The target is acylphosphatase from Ligilactobacillus saerimneri.

Target sequence: MSLWDKLRAKFALPADYELQTPNLPHFNPNAPIIRQECFFSGQVQGVGFRFQTAELAQQLSLTGWVKNLDDGRVQAVFQGPSDKIAFIKKALAQRPYIKITHITSRKLAVIPDEHVFEPRY

Starting minibinder sequence: SKEELVRRAKILLRILRKSKEPDVESLELIKETFERLEELGDKSEEFKRLKISLGAVFYRVAEYLKENFPEFKDETEEFFRKRGF

In silico complex, binder last:
């Protein structure tokens, strides 16, 4: 049985089901472009934090990276509109099974020619 | 086909992101979809993003199953660690 047949059977989907684009809130087009380093403490490793951060950053067209630290924290660098960076931190704090107890942040100089957001190992 | 797998992966993601009570079959579908994407070996940003999205949903579904089904054996970290995540 194909993957599509399994999906259609499990969720009773019509044969012509089409994917729709998710909605994001409106952001201020005049928000300044900044670069910010963040350290996340709490229940942030082993709960999909890096995957959820990378997924949401890509949807917001932020650039940078996110990685687990040996001390149990997660380090992330975000570059993009300041309101989108504020949004992603708030959104991650509201996700189930992620429990952020503390965030330390500092500004970095914006860098040119960064085009992706990736999880690091 | 590659395009068909991508479309099916996106549909699975949309459904399971909304799912409040996913089951073990949901987790197995995510796992199978991730493995099929790996078998194709495509290095595109689209495949990379799909794998990231599948990983996010995988952890959420696994946490739900762990919390709600005492017999559930959570192998999520091992699954991704073996695959370079």
């Amino acid at each position: 049985m194909s993957l599509w047949d399994k999906l259609r059977a499990k969720f009773a989907l019509p044969a012509d089901y089409e994917l729709q684009t998710p909605n994001l809130p409106h952001f201020n087009p005049n928000a300044p472009i900044i670069r910010q380093e963040c350290f996340f403490s709490g229940q942030v490793q082993g709960v999909g934090f890096r995957f959820q951060t990378a997924e949401l950053a890509q949807q917001l067209s932020l650039t940078g990276w996110v990685k687990n630290l040996d001390d149990g924290r997660v380090q992330a660098v975000f570059q993009g509109p300041s309101d989108k960076i504020a949004f992603i931190k708030k959104a991650l704090a509201q996700r189930p099974y992620i429990k952020i107890t503390h965030i330390t942040s500092r500004k970095l100089a914006v860098i040119p020619d960064e085009h992706v957001f990736e999880p690091r190992y | 086909s590659k395009e068909e797998l991508v479309r099916r992966a996106k549909i699975l993601l949309r459904i399971l992101r909304k799912s409040k009570e996913p089951d073990v079959e949901s987790l197995e579908l995510i796992k199978e979809t991730f493995e099929r994407l790996e078998e194709l070996g495509d290095k595109s940003e689209e495949f990379k993003r799909l794998k990231i999205s599948l990983g996010a949903v995988f952890y959420r579904v696994a946490e739900y199953l762990k919390e709600n089904f005492p017999e559930f054996k959570d192998e999520t970290e091992e699954f991704f660690r073996k695959r370079g995540f």

Nothing here was measured: all structures and effects on binding are computed predictions.

## Variant 1: p.Arg60Val

The starting design is the first incumbent, the best design so far, on which a change is made and judged. Its Arg60, in helix 3, rests against target Tyr97. If p.Arg60Val were made, binding would probably be severely compromised. No reliable complex emerges, perhaps because valine is too short to reach the ring and is less at home in a helix. The incumbent stays.

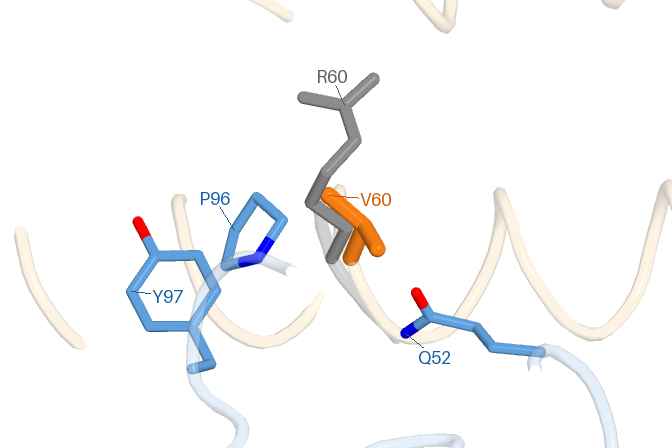
Binder p.Arg60Val with target Gln52, Pro96 and Tyr97; in close-ups the old side chain is gray, the new one orange and target residues blue. Each close-up shows one of several predicted models, with close polar atoms joined by dashes; the text follows the consensus of the predictions, so the two can differ.

## Variant 2: p.Arg36Glu

Binder Arg36, in helix 2, touches target Leu3 and lies near another positive charge, target Lys6. The prediction for p.Arg36Glu is that binding is up, and this variant becomes the incumbent. Glu36 keeps the Leu3 contact, and binder Ile11 gains one with target Leu7. No new salt bridge appears, so relief of charge repulsion is the likelier explanation.

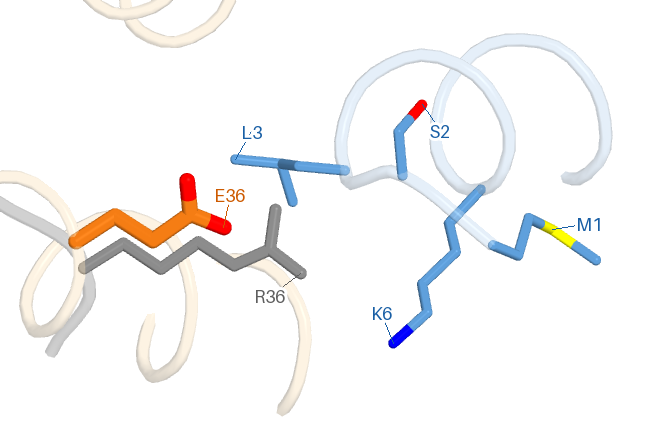
Binder p.Arg36Glu beside target Met1, Ser2, Leu3 and Lys6.

## Variant 3: p.Arg8Glu and p.Ala56Pro

Binder Arg8, in helix 1, leans on target Trp4, while Ala56, in helix 3, sits against target Phe51 and Gln52. Together, p.Arg8Glu and p.Ala56Pro are predicted to make binding much weaker, and neither is kept. The binder cannot be placed with confidence. Proline lacks the backbone NH that a helix needs, making it the natural suspect, but the pair does not separate the effects.

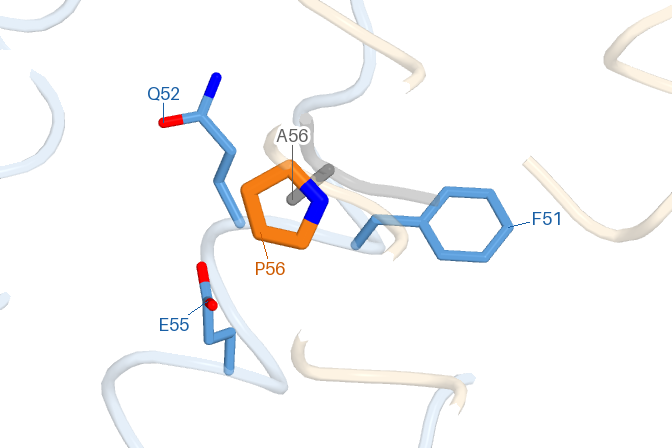
Binder p.Ala56Pro, laid onto the incumbent's pose, with target Phe51, Gln52 and Glu55.

## Variant 4: p.Ile52Asn

Ile52, in binder helix 3, nestles among target Phe51, Ala54, Glu55 and Pro119. After p.Ile52Asn, the predicted affinity is far lower, so isoleucine stays. There is no dependable bound structure to inspect. Burying an amide in this largely nonpolar patch probably costs it hydrogen bonds to water without supplying replacements.

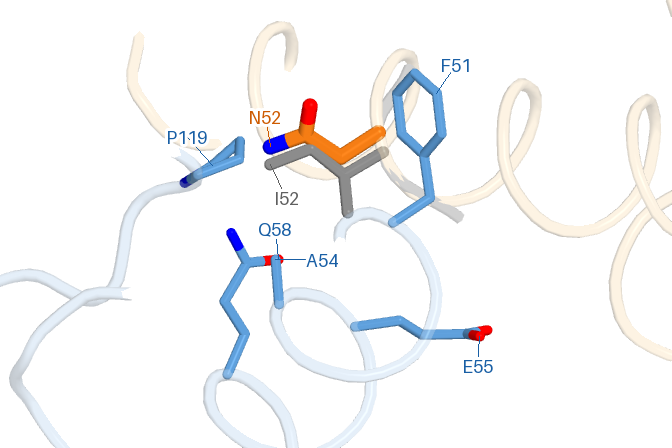
Binder p.Ile52Asn among target Phe51, Ala54, Glu55, Gln58 and Pro119.

## Variant 5: p.Ser53Ala and p.Phe85Leu

Binder Ser53, in helix 3, hydrogen-bonds to target Glu55, and the binder's last residue, Phe85, touches target Phe51. As far as predicted binding goes, p.Ser53Ala with p.Phe85Leu is highly detrimental, and the pair is dropped. The bound arrangement becomes uncertain. One change removes a hydroxyl and the other an aromatic ring; either loss, or both, could be responsible.

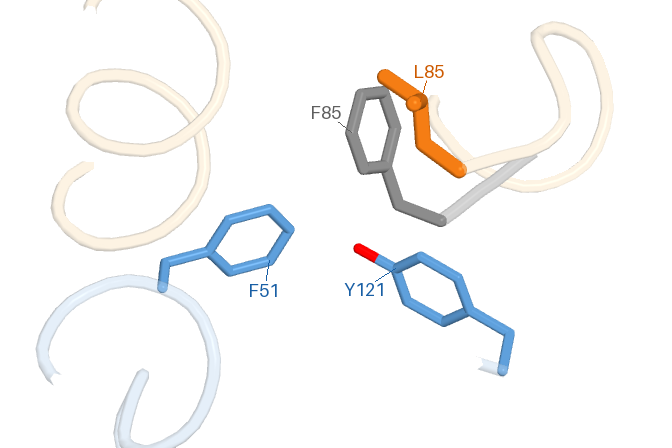
Binder p.Phe85Leu with target Phe51 and Tyr121.

## Variant 6: p.Glu77Met and p.Phe80Ser

In binder helix 4, Glu77 grazes target Gly46 and Phe80 lies against target Phe51. If p.Glu77Met and p.Phe80Ser were made, binding would probably suffer greatly, so the incumbent stands. No convincing complex is found. Trading a large ring for a small polar group plausibly uncovers Phe51, although the methionine may also contribute.

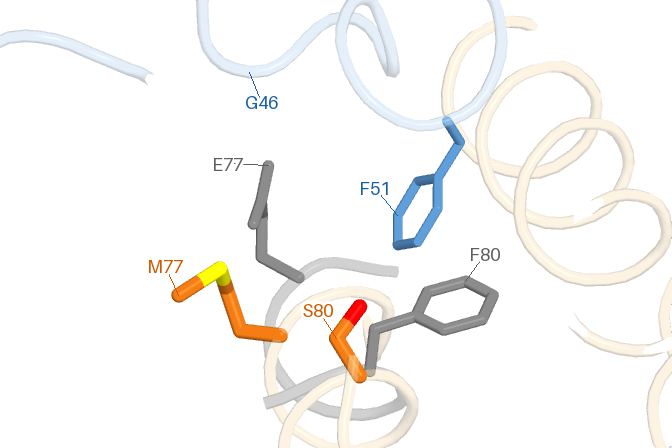
Binder p.Glu77Met and p.Phe80Ser near target Gly46 and Phe51.

## Variant 7: p.Arg8Ser

Binder Arg8, which contacts target Trp4, now changes alone. The computed call for p.Arg8Ser is that binding is up, and the change joins Glu36 in the incumbent. Ser8 touches target Leu3, and binder Glu4, Leu12 and Glu32 gain contacts with target Trp4, Phe11 and Lys6, respectively. Binder Arg14 loses a hydrogen bond to target Gln20. A smaller side chain may let the target's N-terminal helix settle more snugly against the binder.

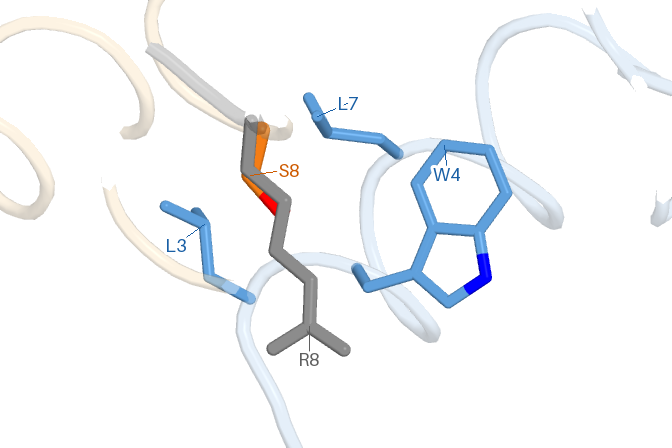
Binder p.Arg8Ser beside target Leu3, Trp4 and Leu7.

## Variant 8: p.Glu67Arg

Glu67, in binder helix 3, hydrogen-bonds to target Tyr97. The change p.Glu67Arg makes modelled binding stronger and is carried forward. Arg67 lies against the tyrosine instead, and binder Arg14 picks up contact with target Leu19. Arginine's long chain and flat, positive tip often suit aromatic rings, which may more than repay the lost hydrogen bond.

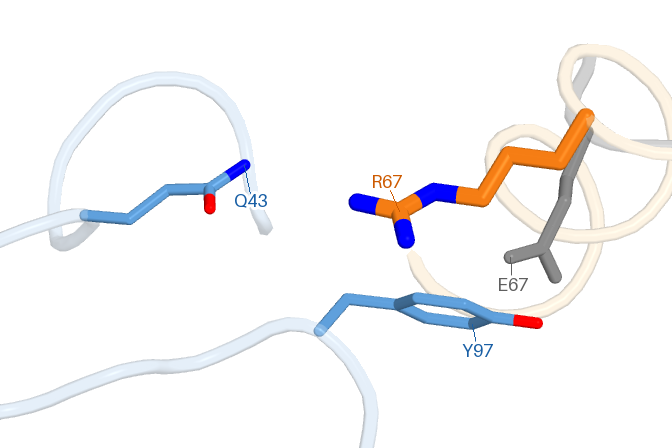
Binder p.Glu67Arg with target Gln43 and Tyr97.

## Variant 9: p.Glu45Ser and p.Phe85Lys

Binder Glu45, in helix 3, only brushes target Val116, while binder Phe85 touches target Phe51 and Tyr121. After p.Glu45Ser and p.Phe85Lys, the expected affinity is much lower, and both are discarded. Ser45 has no consistent partner, and Lys85 retains only Tyr121. Lost aromatic packing against Phe51 is a reasonable explanation, but position 45 cannot be excused.

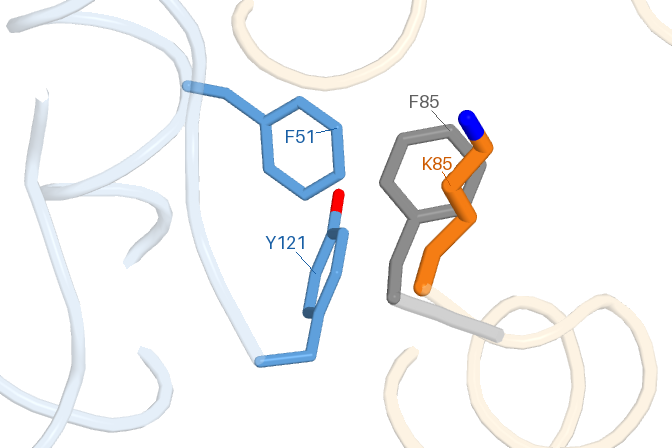
Binder p.Phe85Lys with target Phe51 and Tyr121.

## Variant 10: p.Glu45Ile

Here binder Glu45, with its glancing contact to target Val116, is the only residue altered. For binding the target, p.Glu45Ile is predicted to be strongly detrimental, so glutamate stays. The binder no longer has a trustworthy placement. So faint a contact does not explain so large an effect.

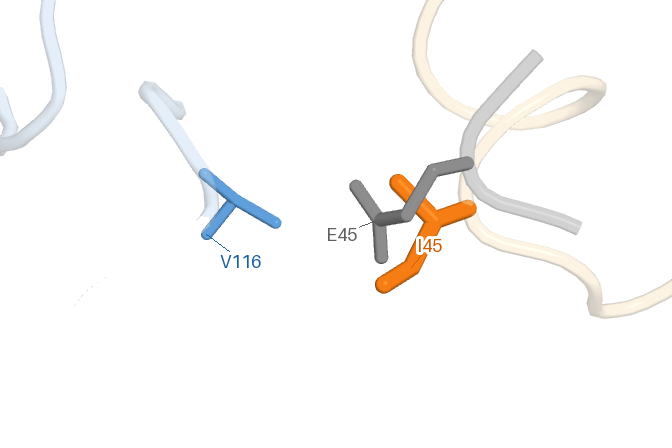
Binder p.Glu45Ile near target Val116.

## Variant 11: p.Arg14Gln and p.Glu36Arg

Binder Arg14, in helix 1, rests on target Leu19, and binder Glu36 by now scarcely reaches target Leu3. If p.Arg14Gln and the reversion p.Glu36Arg were made, binding would probably be improved, and both enter the incumbent.

Gln14 hydrogen-bonds to target Tyr17 and to the backbone of target Glu18 and Gln20, while lying against Leu19 and Gln20. Binder Lys18 gains a hydrogen bond to target Gln20, and binder Leu29 meets target Leu7. Arg36 again sits near the like charge of target Lys6. Since glutamate was favored at 36 earlier, the glutamine network probably supplies the gain, though it is not tested alone.

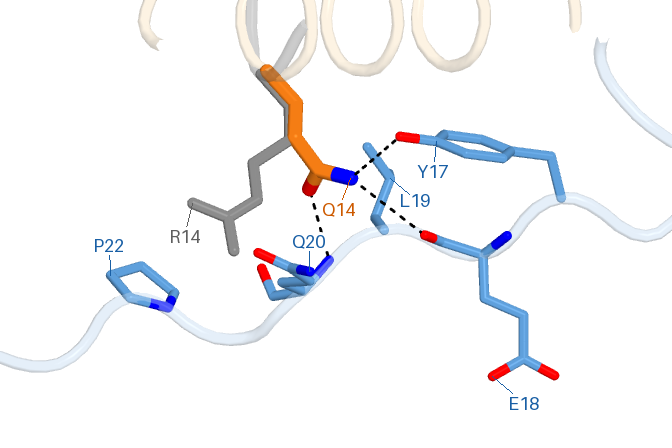
Binder p.Arg14Gln along target Tyr17, Glu18, Leu19 and Gln20.

## Variant 12: p.Asp23Leu and p.Glu25Arg

Binder Asp23, in a loop, and Glu25, in helix 2, both form salt bridges with target Lys10. Combining p.Asp23Leu and p.Glu25Arg makes predicted binding far weaker, and the acids are retained. No well-defined complex results. The pair removes both negative partners of the lysine and puts a positive charge nearby, likely turning attraction into repulsion.

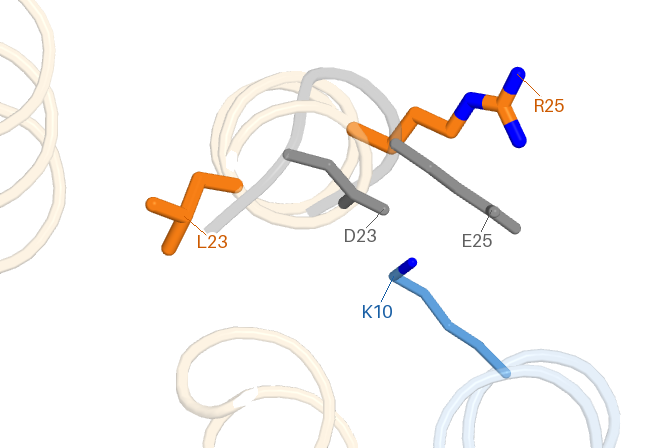
Binder p.Asp23Leu and p.Glu25Arg, laid onto the incumbent's pose, with target Lys10.

## Variant 13: p.Gln14Arg and p.Gly84Ile

Binder Gln14 hydrogen-bonds to target Tyr17, Glu18 and Gln20, and Gly84, in the binder's tail, bonds through its backbone to target Tyr121. After p.Gln14Arg and p.Gly84Ile, computed affinity is much lower, and the incumbent holds. Arg14 engages only Gln20, binder Lys18 loses its bond to that residue, and Ile84 makes no lasting contact. Both sites lose hydrogen bonds, so both may share the cost.

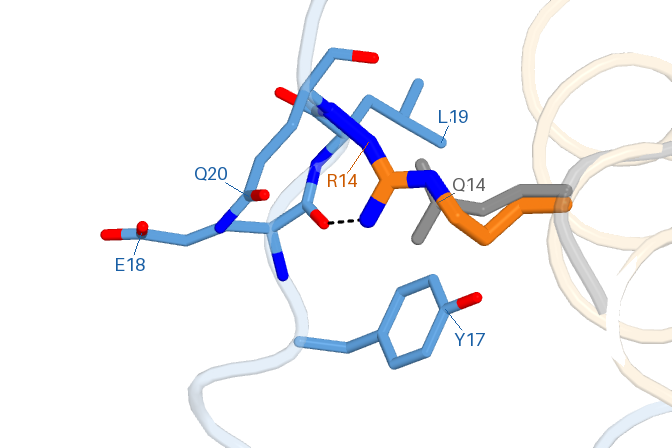
Binder p.Gln14Arg along target Tyr17, Glu18, Leu19 and Gln20.

## Variant 14: p.Ala56Tyr

Binder Ala56 presents just a methyl group to target Phe51 and Gln52. As far as modelled binding goes, p.Ala56Tyr is very detrimental, and alanine stays. Tyr56 keeps those neighbors, reaches target Glu55 and hydrogen-bonds to target Arg95, while the backbone of binder Phe85 bonds to target Arg50. However, binder Ser53 and Arg60 lose their packing against target Glu55 and Tyr97, respectively. The ring may wedge helix 3 out of position, a reminder that added contacts need not mean a better fit.

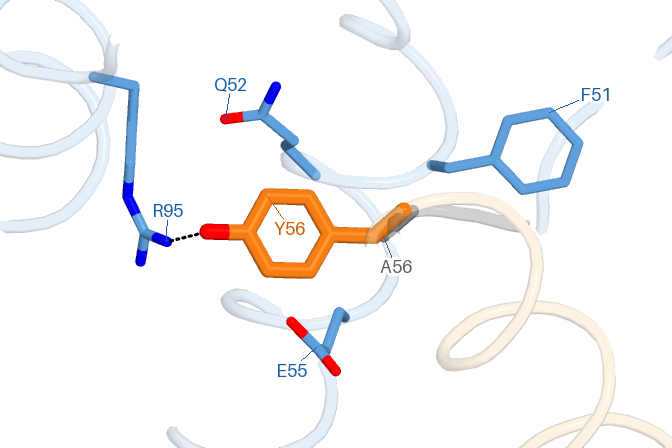
Binder p.Ala56Tyr among target Phe51, Gln52, Glu55 and Arg95.

## Variant 15: p.Ile52Leu

Binder Ile52, touching target Phe51, Ala54, Glu55 and Pro119, is exchanged for its isomer. The call for p.Ile52Leu is that predicted binding is down, and the change is not kept. Leu52 misses Glu55 but holds the other partners, and binder Phe85 loses target Tyr121. The penalty is milder than with asparagine, suggesting that this site needs nonpolar character first and the branching of isoleucine second.

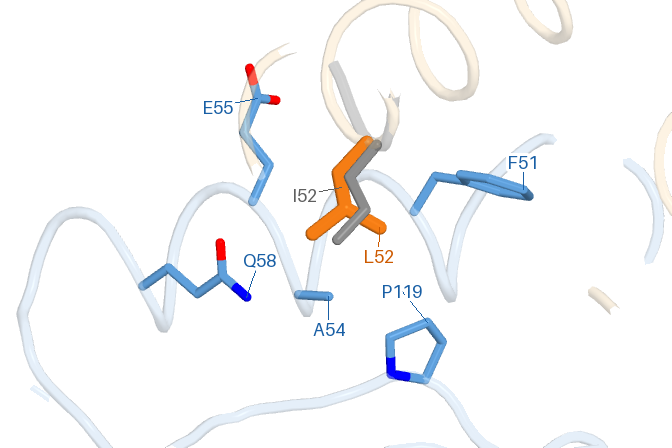
Binder p.Ile52Leu among target Phe51, Ala54, Glu55, Gln58 and Pro119.

## Variant 16: p.Tyr59Gln

Tyr59, in binder helix 3, spreads over target Gly46, Val47, Gly48 and Phe51. The change p.Tyr59Gln is expected to make binding far weaker and is set aside. The variant has no clear docking position. Glycines leave the loop's backbone accessible to a broad, flat ring, and a slim, flexible glutamine probably cannot cover the same surface.

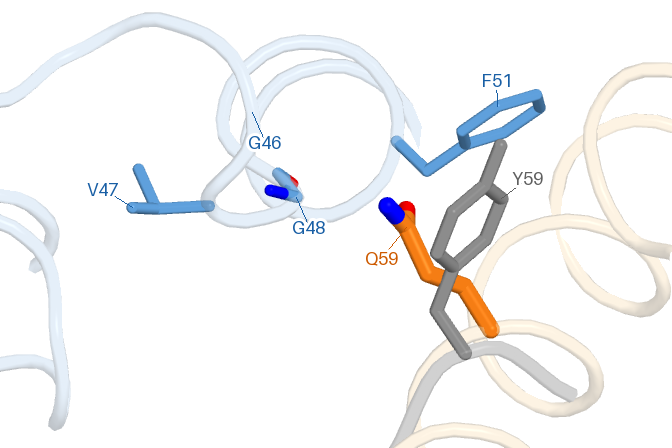
Binder p.Tyr59Gln with target Gly46, Val47, Gly48 and Phe51.

## Variant 17: p.Ile15Val

Ile15, in binder helix 1, contacts target Phe11 and Leu13. After p.Ile15Val, predicted affinity is about the same, so the incumbent keeps isoleucine. Val15 holds both partners and adds target Tyr17, while packing lapses between binder Glu4 and target Trp4 and between binder Ser53 and target Glu55. This patch seems to tolerate a slightly smaller hydrophobic residue.

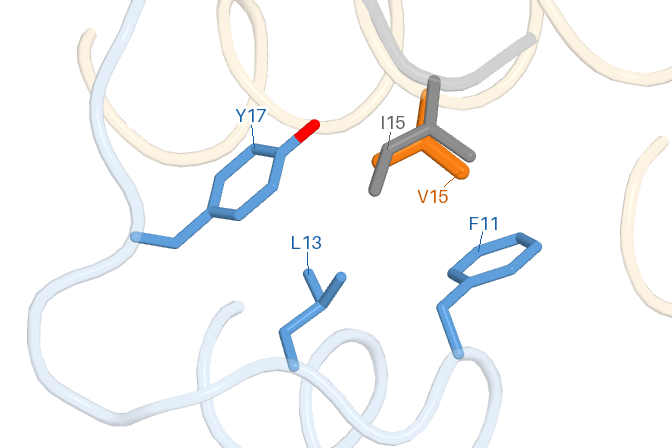
Binder p.Ile15Val beside target Phe11, Leu13 and Tyr17.

## Variant 18: p.Ile11Glu

Binder Ile11, in helix 1, sits among target Trp4, Tyr17 and Leu19. For binding, p.Ile11Glu is computed to be severely detrimental, and it is rejected. Glu11 has the same neighbors, and binder Ser8 and Gln14 gain packing against target Trp4 and Tyr17. Yet binder Leu12, Leu29 and Glu32 lose theirs against target Phe11, Leu7 and Lys6, respectively. A charge in this hydrophobic cluster is probably costly to bury and may loosen the surrounding fit.

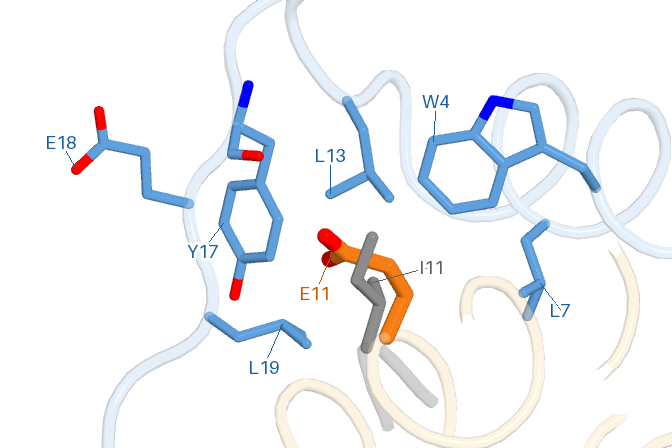
Binder p.Ile11Glu among target Trp4, Leu7, Tyr17 and Leu19.

## Variant 19: p.Arg7Lys and p.Ala56Met

Binder Arg7, in helix 1, hydrogen-bonds to the backbone of target Tyr17, and binder Ala56 faces target Phe51 and Gln52. If p.Arg7Lys and p.Ala56Met were made, binding would probably be badly compromised, so neither is adopted. The complex cannot be modelled reliably. Crowding at 56 would agree with the tyrosine result, but lysine may also fail to reproduce arginine's hydrogen bond.

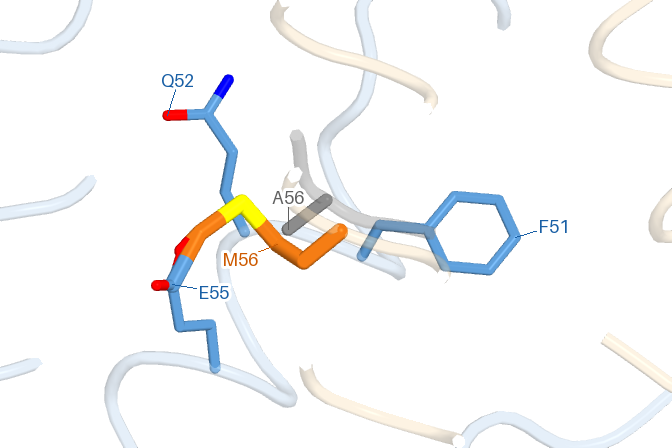
Binder p.Ala56Met with target Phe51, Gln52 and Glu55.

## The resulting design

The best design overall is variant 11, which has a confidently modelled interface and is predicted to bind far better than the start. It carries p.Arg8Ser, p.Arg14Gln and p.Glu67Arg, with position 36 back at its original arginine.

Final sequence: SKEELVRSAKILLQILRKSKEPDVESLELIKETFERLEELGDKSEEFKRLKISLGAVFYRVAEYLKRNFPEFKDETEEFFRKRGF

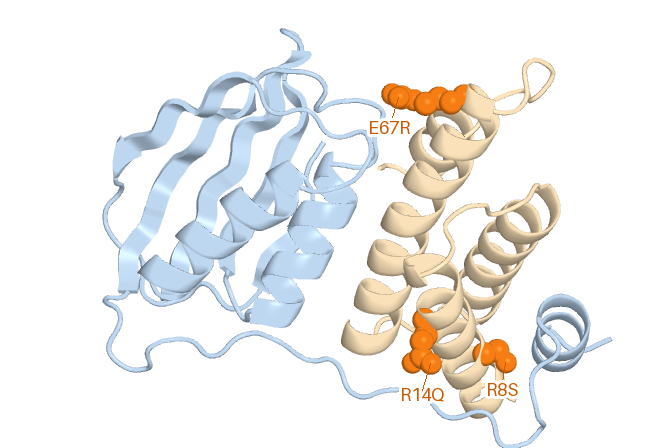
The final complex, with the target pale blue, the binder pale orange and side chains that differ from the start as orange spheres.

## What this target wants

The predictions favor a close, nonpolar fit around target Phe51. Single changes support isoleucine at binder position 52, a small residue at 56 and tyrosine's ring at 59. Binder Phe80 and Phe85 complete that cluster, though their evidence comes only from paired changes. Beside target Tyr97, arginine is preferred to valine at binder position 60 and to glutamate at 67.

Along the target's N-terminal helix and the following loop, the predictions favor a small residue at binder position 8 and hydrophobic ones at 11 and 15, with valine acceptable at 15. Paired changes also point to glutamine at 14 for hydrogen bonding to the loop, and acids at 23 and 25 for target Lys10. Glutamate at binder position 36 is favored on its own but remains untested alongside Gln14.

The predictions argue against polar or charged side chains in the hydrophobic patches, bulk and probably proline at binder position 56, and stripping rings from around target Phe51. They also favor keeping binder Glu45, which shows that a residue with little target contact is not necessarily free to change.